The target is ribosomal protein L18 from Pseudomonadota, a component of the bacterial 50S subunit. Its binding site spans a face of β-strands, the neighboring loops and a short stretch of helix.

Target sequence: MSIRAKNKTRAAIMAQGKHSVIVRRSNNHFYAQLVSPSGIIIGGLSTKSQQLSTKLKKVGSGNCDAAKLLGSEIADLLKKHKVTDVAFNRSGLLYHGRVAAFVDGMREKGLKI

Starting binder, a helical miniprotein of 94 residues: SEEELEEALEQFEEALIEILENAGYEGDPEKVKRVAKALVRRARELSEDYDIPKVMQAIHMVVMEVMDEEDDPSLDQIEDLVFERSDEIRAMAQ

A model of the two together, with the target as the first chain:
Amino acid sequence: MSIRAKNKTRAAIMAQGKHSVIVRRSNNHFYAQLVSPSGIIIGGLSTKSQQLSTKLKKVGSGNCDAAKLLGSEIADLLKKHKVTDVAFNRSGLLYHGRVAAFVDGMREKGLKI
Amino acid sequence: SEEELEEALEQFEEALIEILENAGYEGDPEKVKRVAKALVRRARELSEDYDIPKVMQAIHMVVMEVMDEEDDPSLDQIEDLVFERSDEIRAMAQ
């Protein structure tokens, strides 16, 4: 996905008036950023965050199990903000593998995504 | 408005402090705050040509990536590496 296409996706998400979840990926880690409808960052977690360190010792960090765990943790954070319906911005990543596992983790916690 | 901008930048500073403390830097809170403020100033500089919420989002994401990619980086290294990624930040903010 081009930079122009990514920017158009962000604008469309903000026009919907929803919170959004933005993800990026490296070979060894997965990242999630939570953004309010106004563009304010309300949180961020990655597979390296200390909040996840104990759980990640069992599964590693660069795999689908770790991404699913991160999705579960992001869903808990969203619930603290009373958010149950989010727009998903995969930042040009294809919907498979770790990206799909992350979404599965969120959906299992009851998030509409 | 200028009041909305200042409030957004304060929230951004707190978001930066949060991810740094969550990564294990909470033992040096004065330096954490100093680095966060430097990144806020960087966001102001870039906002002259870019939408400031997008710049803040880009910097925040890049901080997480830098902390991940480097082996046990110091706070000073994190700041330097984020500044070195200005082209990536600009691209993300477009």

All structures and binding effects here came from computational prediction, with no experiment behind them. Each design was built from, and compared with, the best one so far, called the working design. Residues belong to the binder unless labeled as the target's.

## Design 1

Gln11Leu + Glu65Met changed a glutamine resting on target Ile40 and a glutamate that packed on target Tyr31 and formed a salt bridge with target Arg24. The pair was predicted to boost binding and became the working design.

Both new side chains kept the packing, although Glu65's salt bridge disappeared, as did Glu88's to the same arginine. Asp68 moved a hydrogen bond from target His29 to target Ser46. Nonpolar side chains probably suited the isoleucine and aromatic ring better.

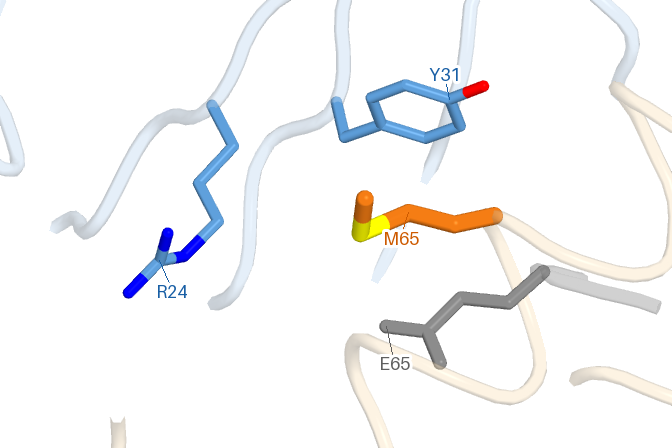
Glu65Met beside target Arg24 and Tyr31, with the old side chain gray, the new one orange and target residues blue. These views use one predicted model apiece and draw its polar contacts as dashes; the text follows the consensus of the predictions, so the two can differ.

## Design 2

In Ala15Met + Ala23Thr + Met92Ile, the original residues lay against target Ile41, grazed target Gln50 and packed on target Arg24, respectively. Binding was predicted to diminish sharply, and no reliable complex emerged. Methionine may have overfilled a space suited to alanine.

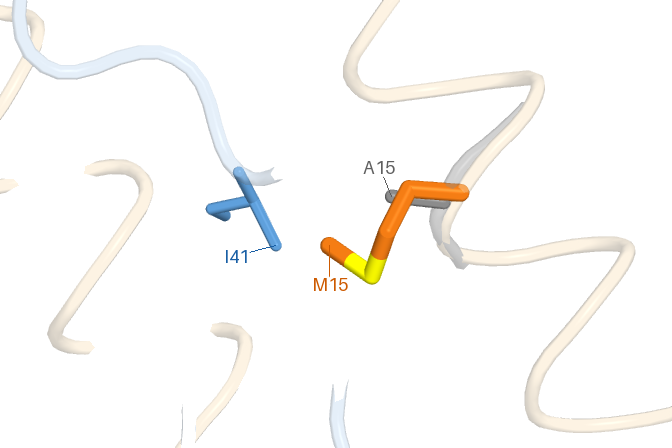
Ala15Met near target Ile41, overlaid on the earlier pose.

## Design 3

Phe12Leu + Met64Tyr + Met65Tyr altered three packing residues: Phe12 met target Ile41, both methionines met target Tyr31, and Met64 also covered target Gly44 and Leu45. The set was predicted to diminish binding greatly, leaving the binder's placement uncertain. Two rigid rings may have fitted less readily than flexible methionines.

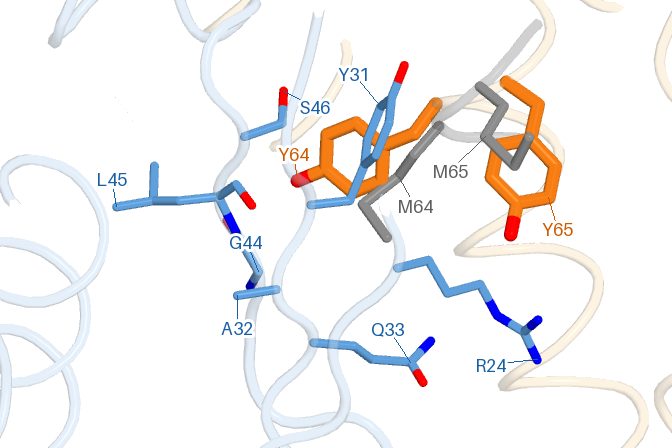
Met64Tyr and Met65Tyr around target Tyr31, Gly44 and Leu45.

## Design 4

Glu10Gln + Glu14Asp + Gln57Asn changed two glutamates without lasting contacts, along with Gln57. That glutamine packed on target Val35 and Ile41, and hydrogen-bonded through its backbone to target Gln33 and through its side chain to target Gly39's backbone.

Predicted binding diminished steeply, with no dependable pose. Asparagine, one carbon shorter, perhaps could not reach the target's backbone.

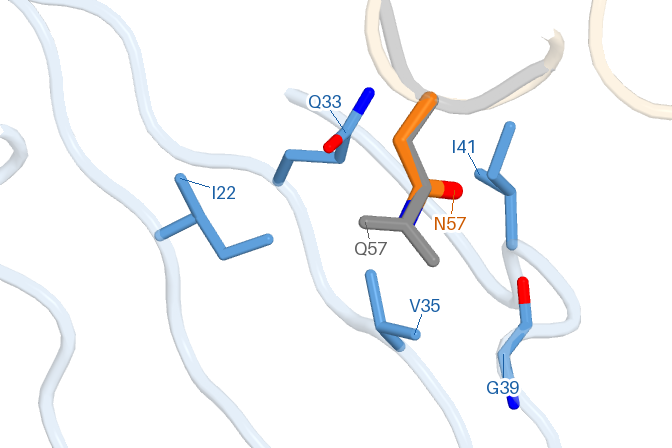
Gln57Asn near target Gln33, Val35, Gly39 and Ile41, overlaid on the earlier pose.

## Design 5

Gln57Ile + Met61Leu replaced the same glutamine and a methionine lying across target Arg24, Tyr31 and Gln33. These substitutions were predicted to diminish binding severely, and the complex could not be modeled with confidence. Isoleucine cannot form a side-chain hydrogen bond, and branching at either position may have disturbed the fit.

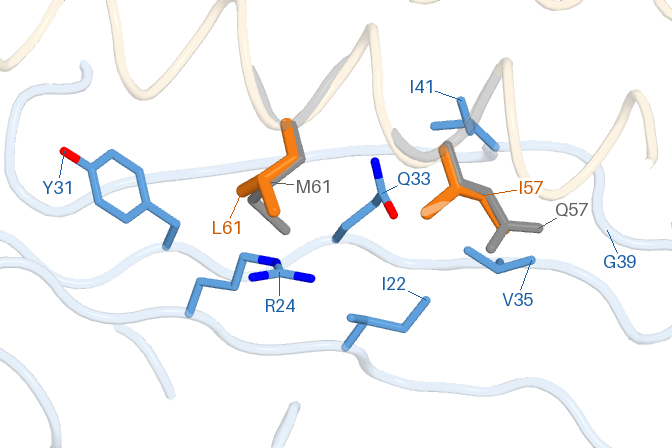
Gln57Ile and Met61Leu near target Arg24, Tyr31, Gln33 and Gly39, overlaid on the earlier pose.

## Design 6

Pro53Asn + Met61Ser + Asp68Trp revisited Met61 and changed a proline resting on target Gly39. Asp68 had packed on target His29, Tyr31 and Lys48 while hydrogen-bonding to target Ser46.

Predicted binding diminished heavily, and the pose was unresolved. Serine likely left a gap, while tryptophan may have crowded its neighbors.

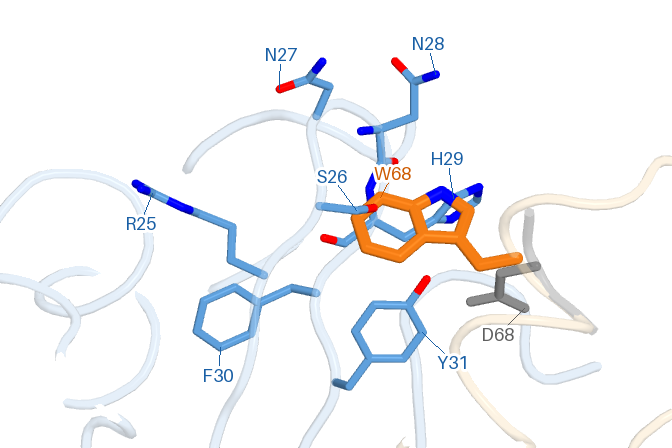
Asp68Trp near target Ser26, His29 and Tyr31, overlaid on the earlier pose.

## Design 7

Ile19Ala + Glu21Asp shortened residues that only brushed target Gly44 and Gln50, respectively. Binding was predicted to stay about level, so the working design was retained. Neither replacement made a lasting contact, suggesting the original touches contributed little.

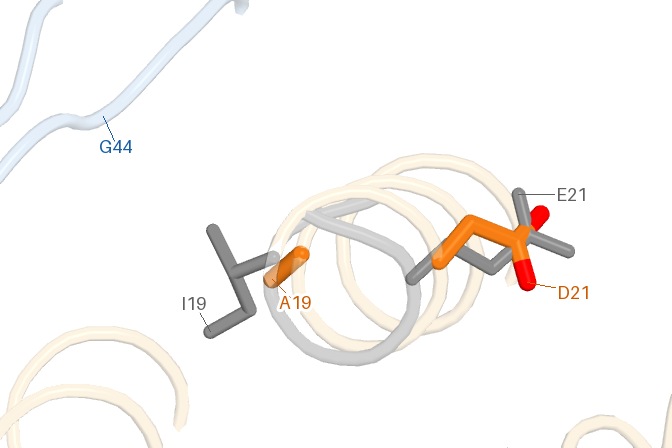
Ile19Ala and Glu21Asp, with target Gly44.

## Design 8

Glu7Gln + Leu11Tyr + Asp68Gln involved a glutamate with no stable partner, the leucine on target Ile40 and the aspartate beside target His29, Tyr31 and Lys48. The trio was predicted to diminish binding greatly and gave no trustworthy arrangement. Added bulk at 11 or 68 was a possible cause.

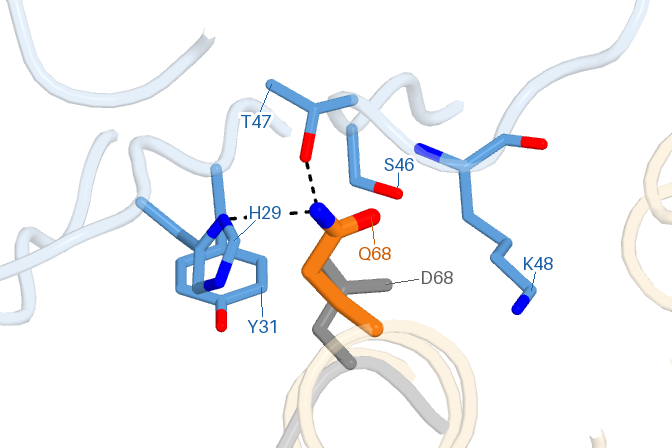
Asp68Gln among target His29, Tyr31, Ser46 and Lys48.

## Design 9

Glu14Asp + His60Glu paired a position lacking steady contacts with a histidine that hydrogen-bonded to target Gln33 and packed on target Ile41. Predicted binding diminished sharply, without a credible pose. Trading the ring for a negative charge beside a hydrophobic residue was the likelier cause.

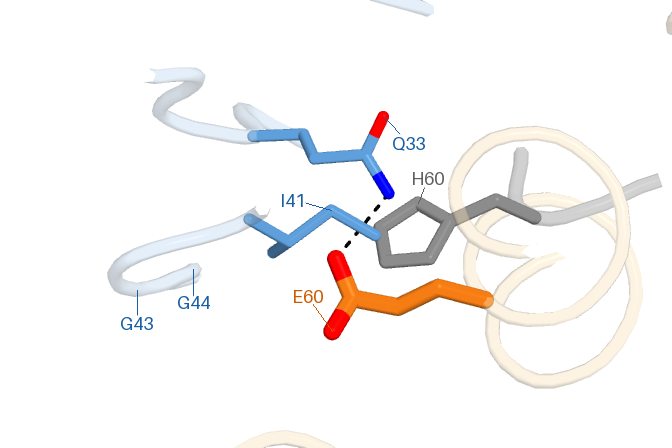
His60Glu near target Gln33 and Ile41.

## Design 10

Lys54Arg + Asp68Ala + Ile78Val changed two residues without steady contacts, plus the aspartate that packed on target His29, Tyr31 and Lys48 and bonded to target Ser46. This combination was predicted to boost binding greatly and became the working design.

Ala68 kept all three packing partners, and Glu69 gained hydrogen bonds to target Ser26 and Tyr31. The Ser46 bond and Met64's contact with target Tyr31 were lost, and Arg54 sat near the like charge of target Arg10. Alanine may have spared the cost of burying a carboxylate, though its contribution was not isolated.

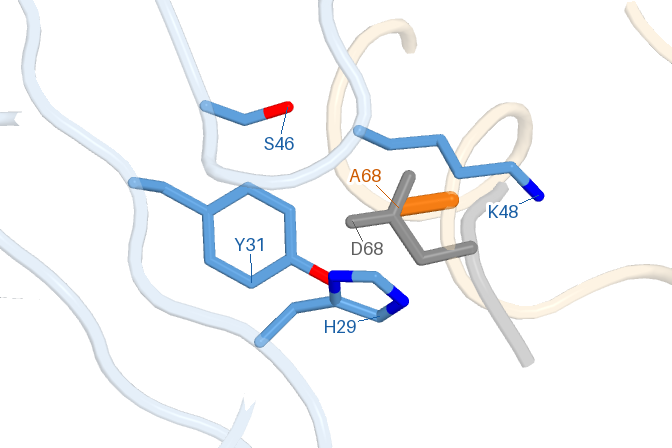
Asp68Ala among target His29, Tyr31, Ser46 and Lys48.

## Design 11

Gly24Thr + Met65Phe replaced a loop glycine skimming target Gln50 and the methionine on target Tyr31. The pair was predicted to diminish binding severely.

Thr24 still grazed its partner, and Phe65 packed on both target Arg24 and Tyr31. However, Pro53 left target Gly39, Gln57 stopped packing on target Gln33, and Glu69 lost target Ser26. The ring may have displaced the helix, or threonine may have strained the loop.

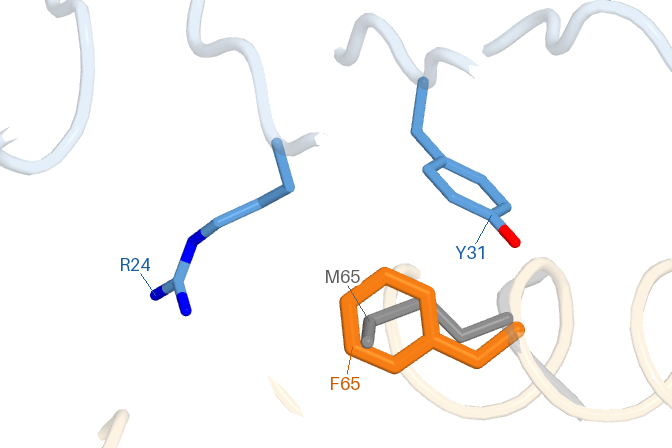
Met65Phe beside target Arg24 and Tyr31.

## Design 12

Leu11Met + Met67Ile exchanged hydrophobic residues, one packed on target Ile40 and the other just reaching target Lys48. Predicted binding was essentially unchanged, and the working design stayed. Both contacts persisted and Met64 regained target Tyr31, suggesting tolerance for similarly sized nonpolar groups.

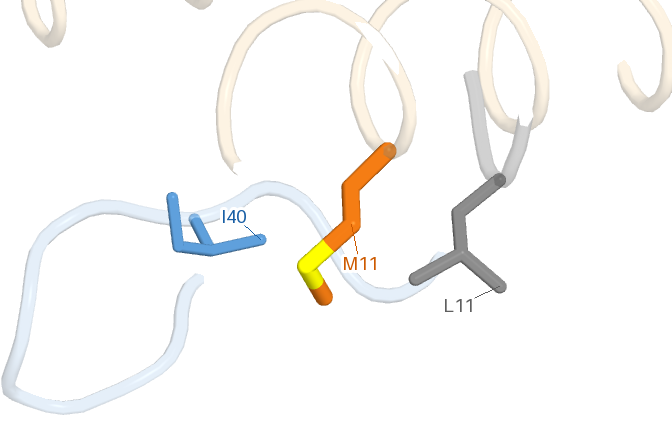
Leu11Met against target Ile40.

## Design 13

Gln57Trp + His60Phe + Glu69Arg replaced three hydrogen-bonding residues: Gln57 reached target Gln33 and Gly39, His60 target Gln33, and Glu69 target Ser26 and Tyr31. Binding was predicted to diminish drastically, with no convincing complex. The new rings probably could not reproduce those polar contacts.

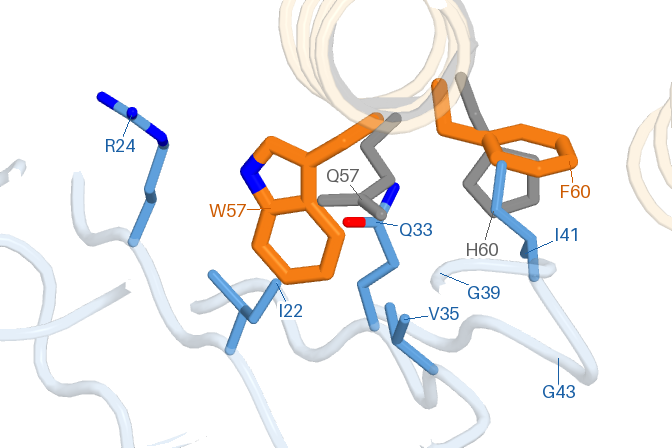
Gln57Trp and His60Phe near target Gln33, Gly39 and Ile41, overlaid on the earlier pose.

## Design 14

Leu11Ala + Gln57Trp + Met65Tyr changed residues packed on the target's Ile40, its Gln33, Val35 and Ile41, and its Tyr31, respectively. Predicted binding diminished greatly, and the binder could not be placed reliably. Alanine may have covered too little surface, while the two rings demanded too much room.

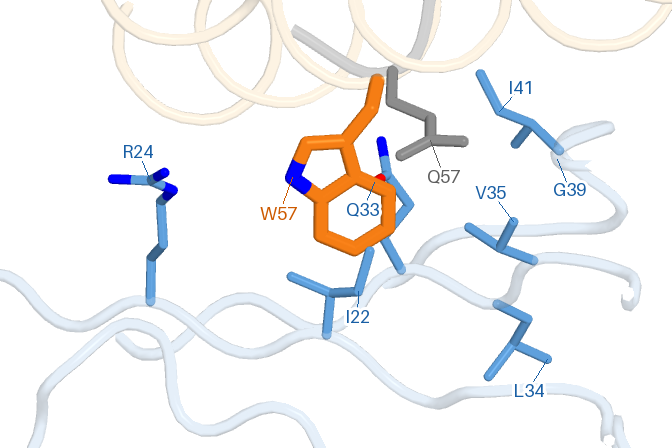
Gln57Trp near target Gln33, Val35 and Ile41, overlaid on the earlier pose.

## Design 15

Leu11Val + Arg54Gln + Gln57Leu altered the leucine on target Ile40, the arginine near target Arg10 and the glutamine bonded to target Gly39. The set was predicted to diminish binding.

Val11 kept its contact, Gln54 hydrogen-bonded to target Arg10, and Ala91 and Gln94 reached the target's N-terminal region. Leu57 packed on target Ile22 and Ile41 and kept its backbone bond, but lost target Gly39 and Val35. Pro53's packing and both Glu69 bonds also vanished. These losses apparently outweighed relief of the charge repulsion.

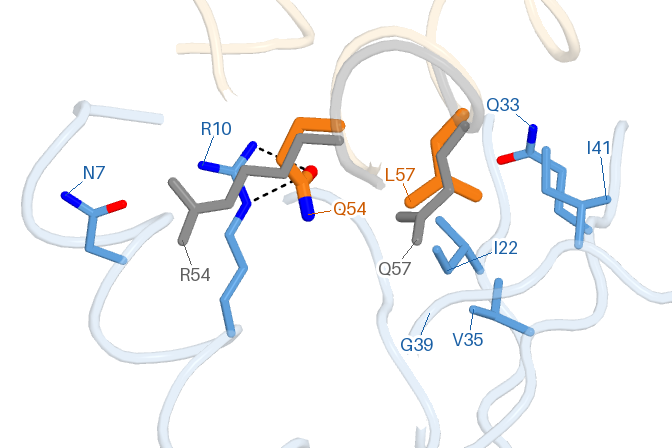
Gln57Leu and Arg54Gln with target Arg10, Ile22, Gly39 and Ile41.

## Design 16

Val63Ala + Asp71Lys changed a helix residue and a loop residue, neither in steady contact with the target. The pair was predicted to boost binding and became the working design.

Neither replacement gained a contact, but Asn22 added hydrogen bonds to the backbone and side chain of target Gln51, while Glu69 lost target Ser26. The effect was presumably indirect, perhaps a small shift in helix packing.

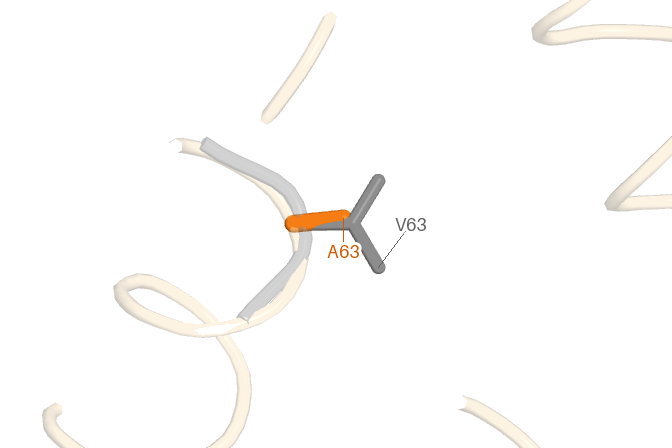
Val63Ala, with no target residue close enough to draw.

## Design 17

Leu11Phe + Asn22Arg replaced the leucine on target Ile40 and an asparagine hydrogen-bonded to target Gln50 and Gln51. Binding was predicted to diminish, so the working design was kept.

Phe11 retained its contact. Arg22 packed on target Leu45 and kept the backbone-to-backbone bond with target Gln50 and a bond to target Gln51, but lost the side-chain bonds to their backbones. Asparagine's compact amide probably matched that backbone better.

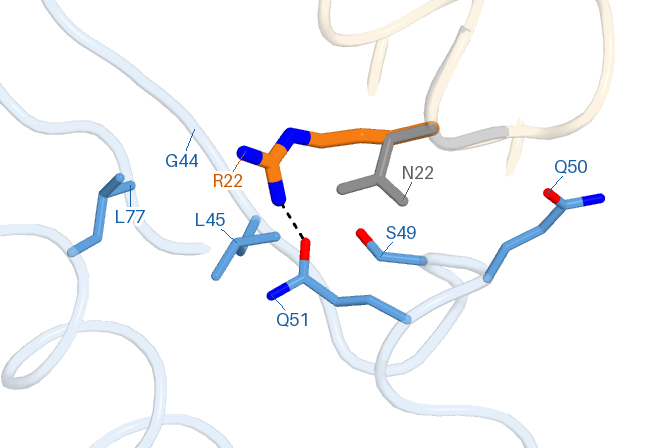
Asn22Arg near target Leu45, Gln50 and Gln51.

## What the predictions favor

Design 16 was the best overall, carrying Gln11Leu + Lys54Arg + Val63Ala + Glu65Met + Asp68Ala + Asp71Lys + Ile78Val. Its interface was confidently modeled, and its predicted binding far exceeded the starting binder's.

Final sequence: SEEELEEALELFEEALIEILENAGYEGDPEKVKRVAKALVRRARELSEDYDIPRVMQAIHMVAMMVMAEEKDPSLDQVEDLVFERSDEIRAMAQ

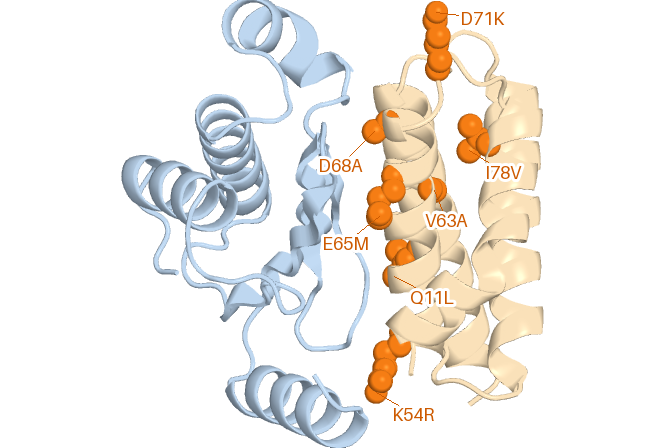
The final complex, with the target pale blue, the binder pale orange and side chains differing from the start as orange spheres.

Because substitutions came in groups, preferences at single positions remain inferences. The predictions favored nonpolar cover for target Ile40 and Ile41: leucine or methionine at 11, with Phe12 and Ala15. They favored flexible methionines at 61, 64, 65 and 92 across target Arg24, Tyr31, Gly44 and Leu45, and a small, uncharged alanine at 68 beside target His29 and Lys48.

The favored polar anchors were Gln57 and His60 at target Gly39 and Gln33, and Asn22 at target Gln50 and Gln51. Every design replacing one of these was predicted to diminish binding. The predictions also argued against aromatic rings at 11, 57, 64 and 65, larger residues at 68, and replacing Met61.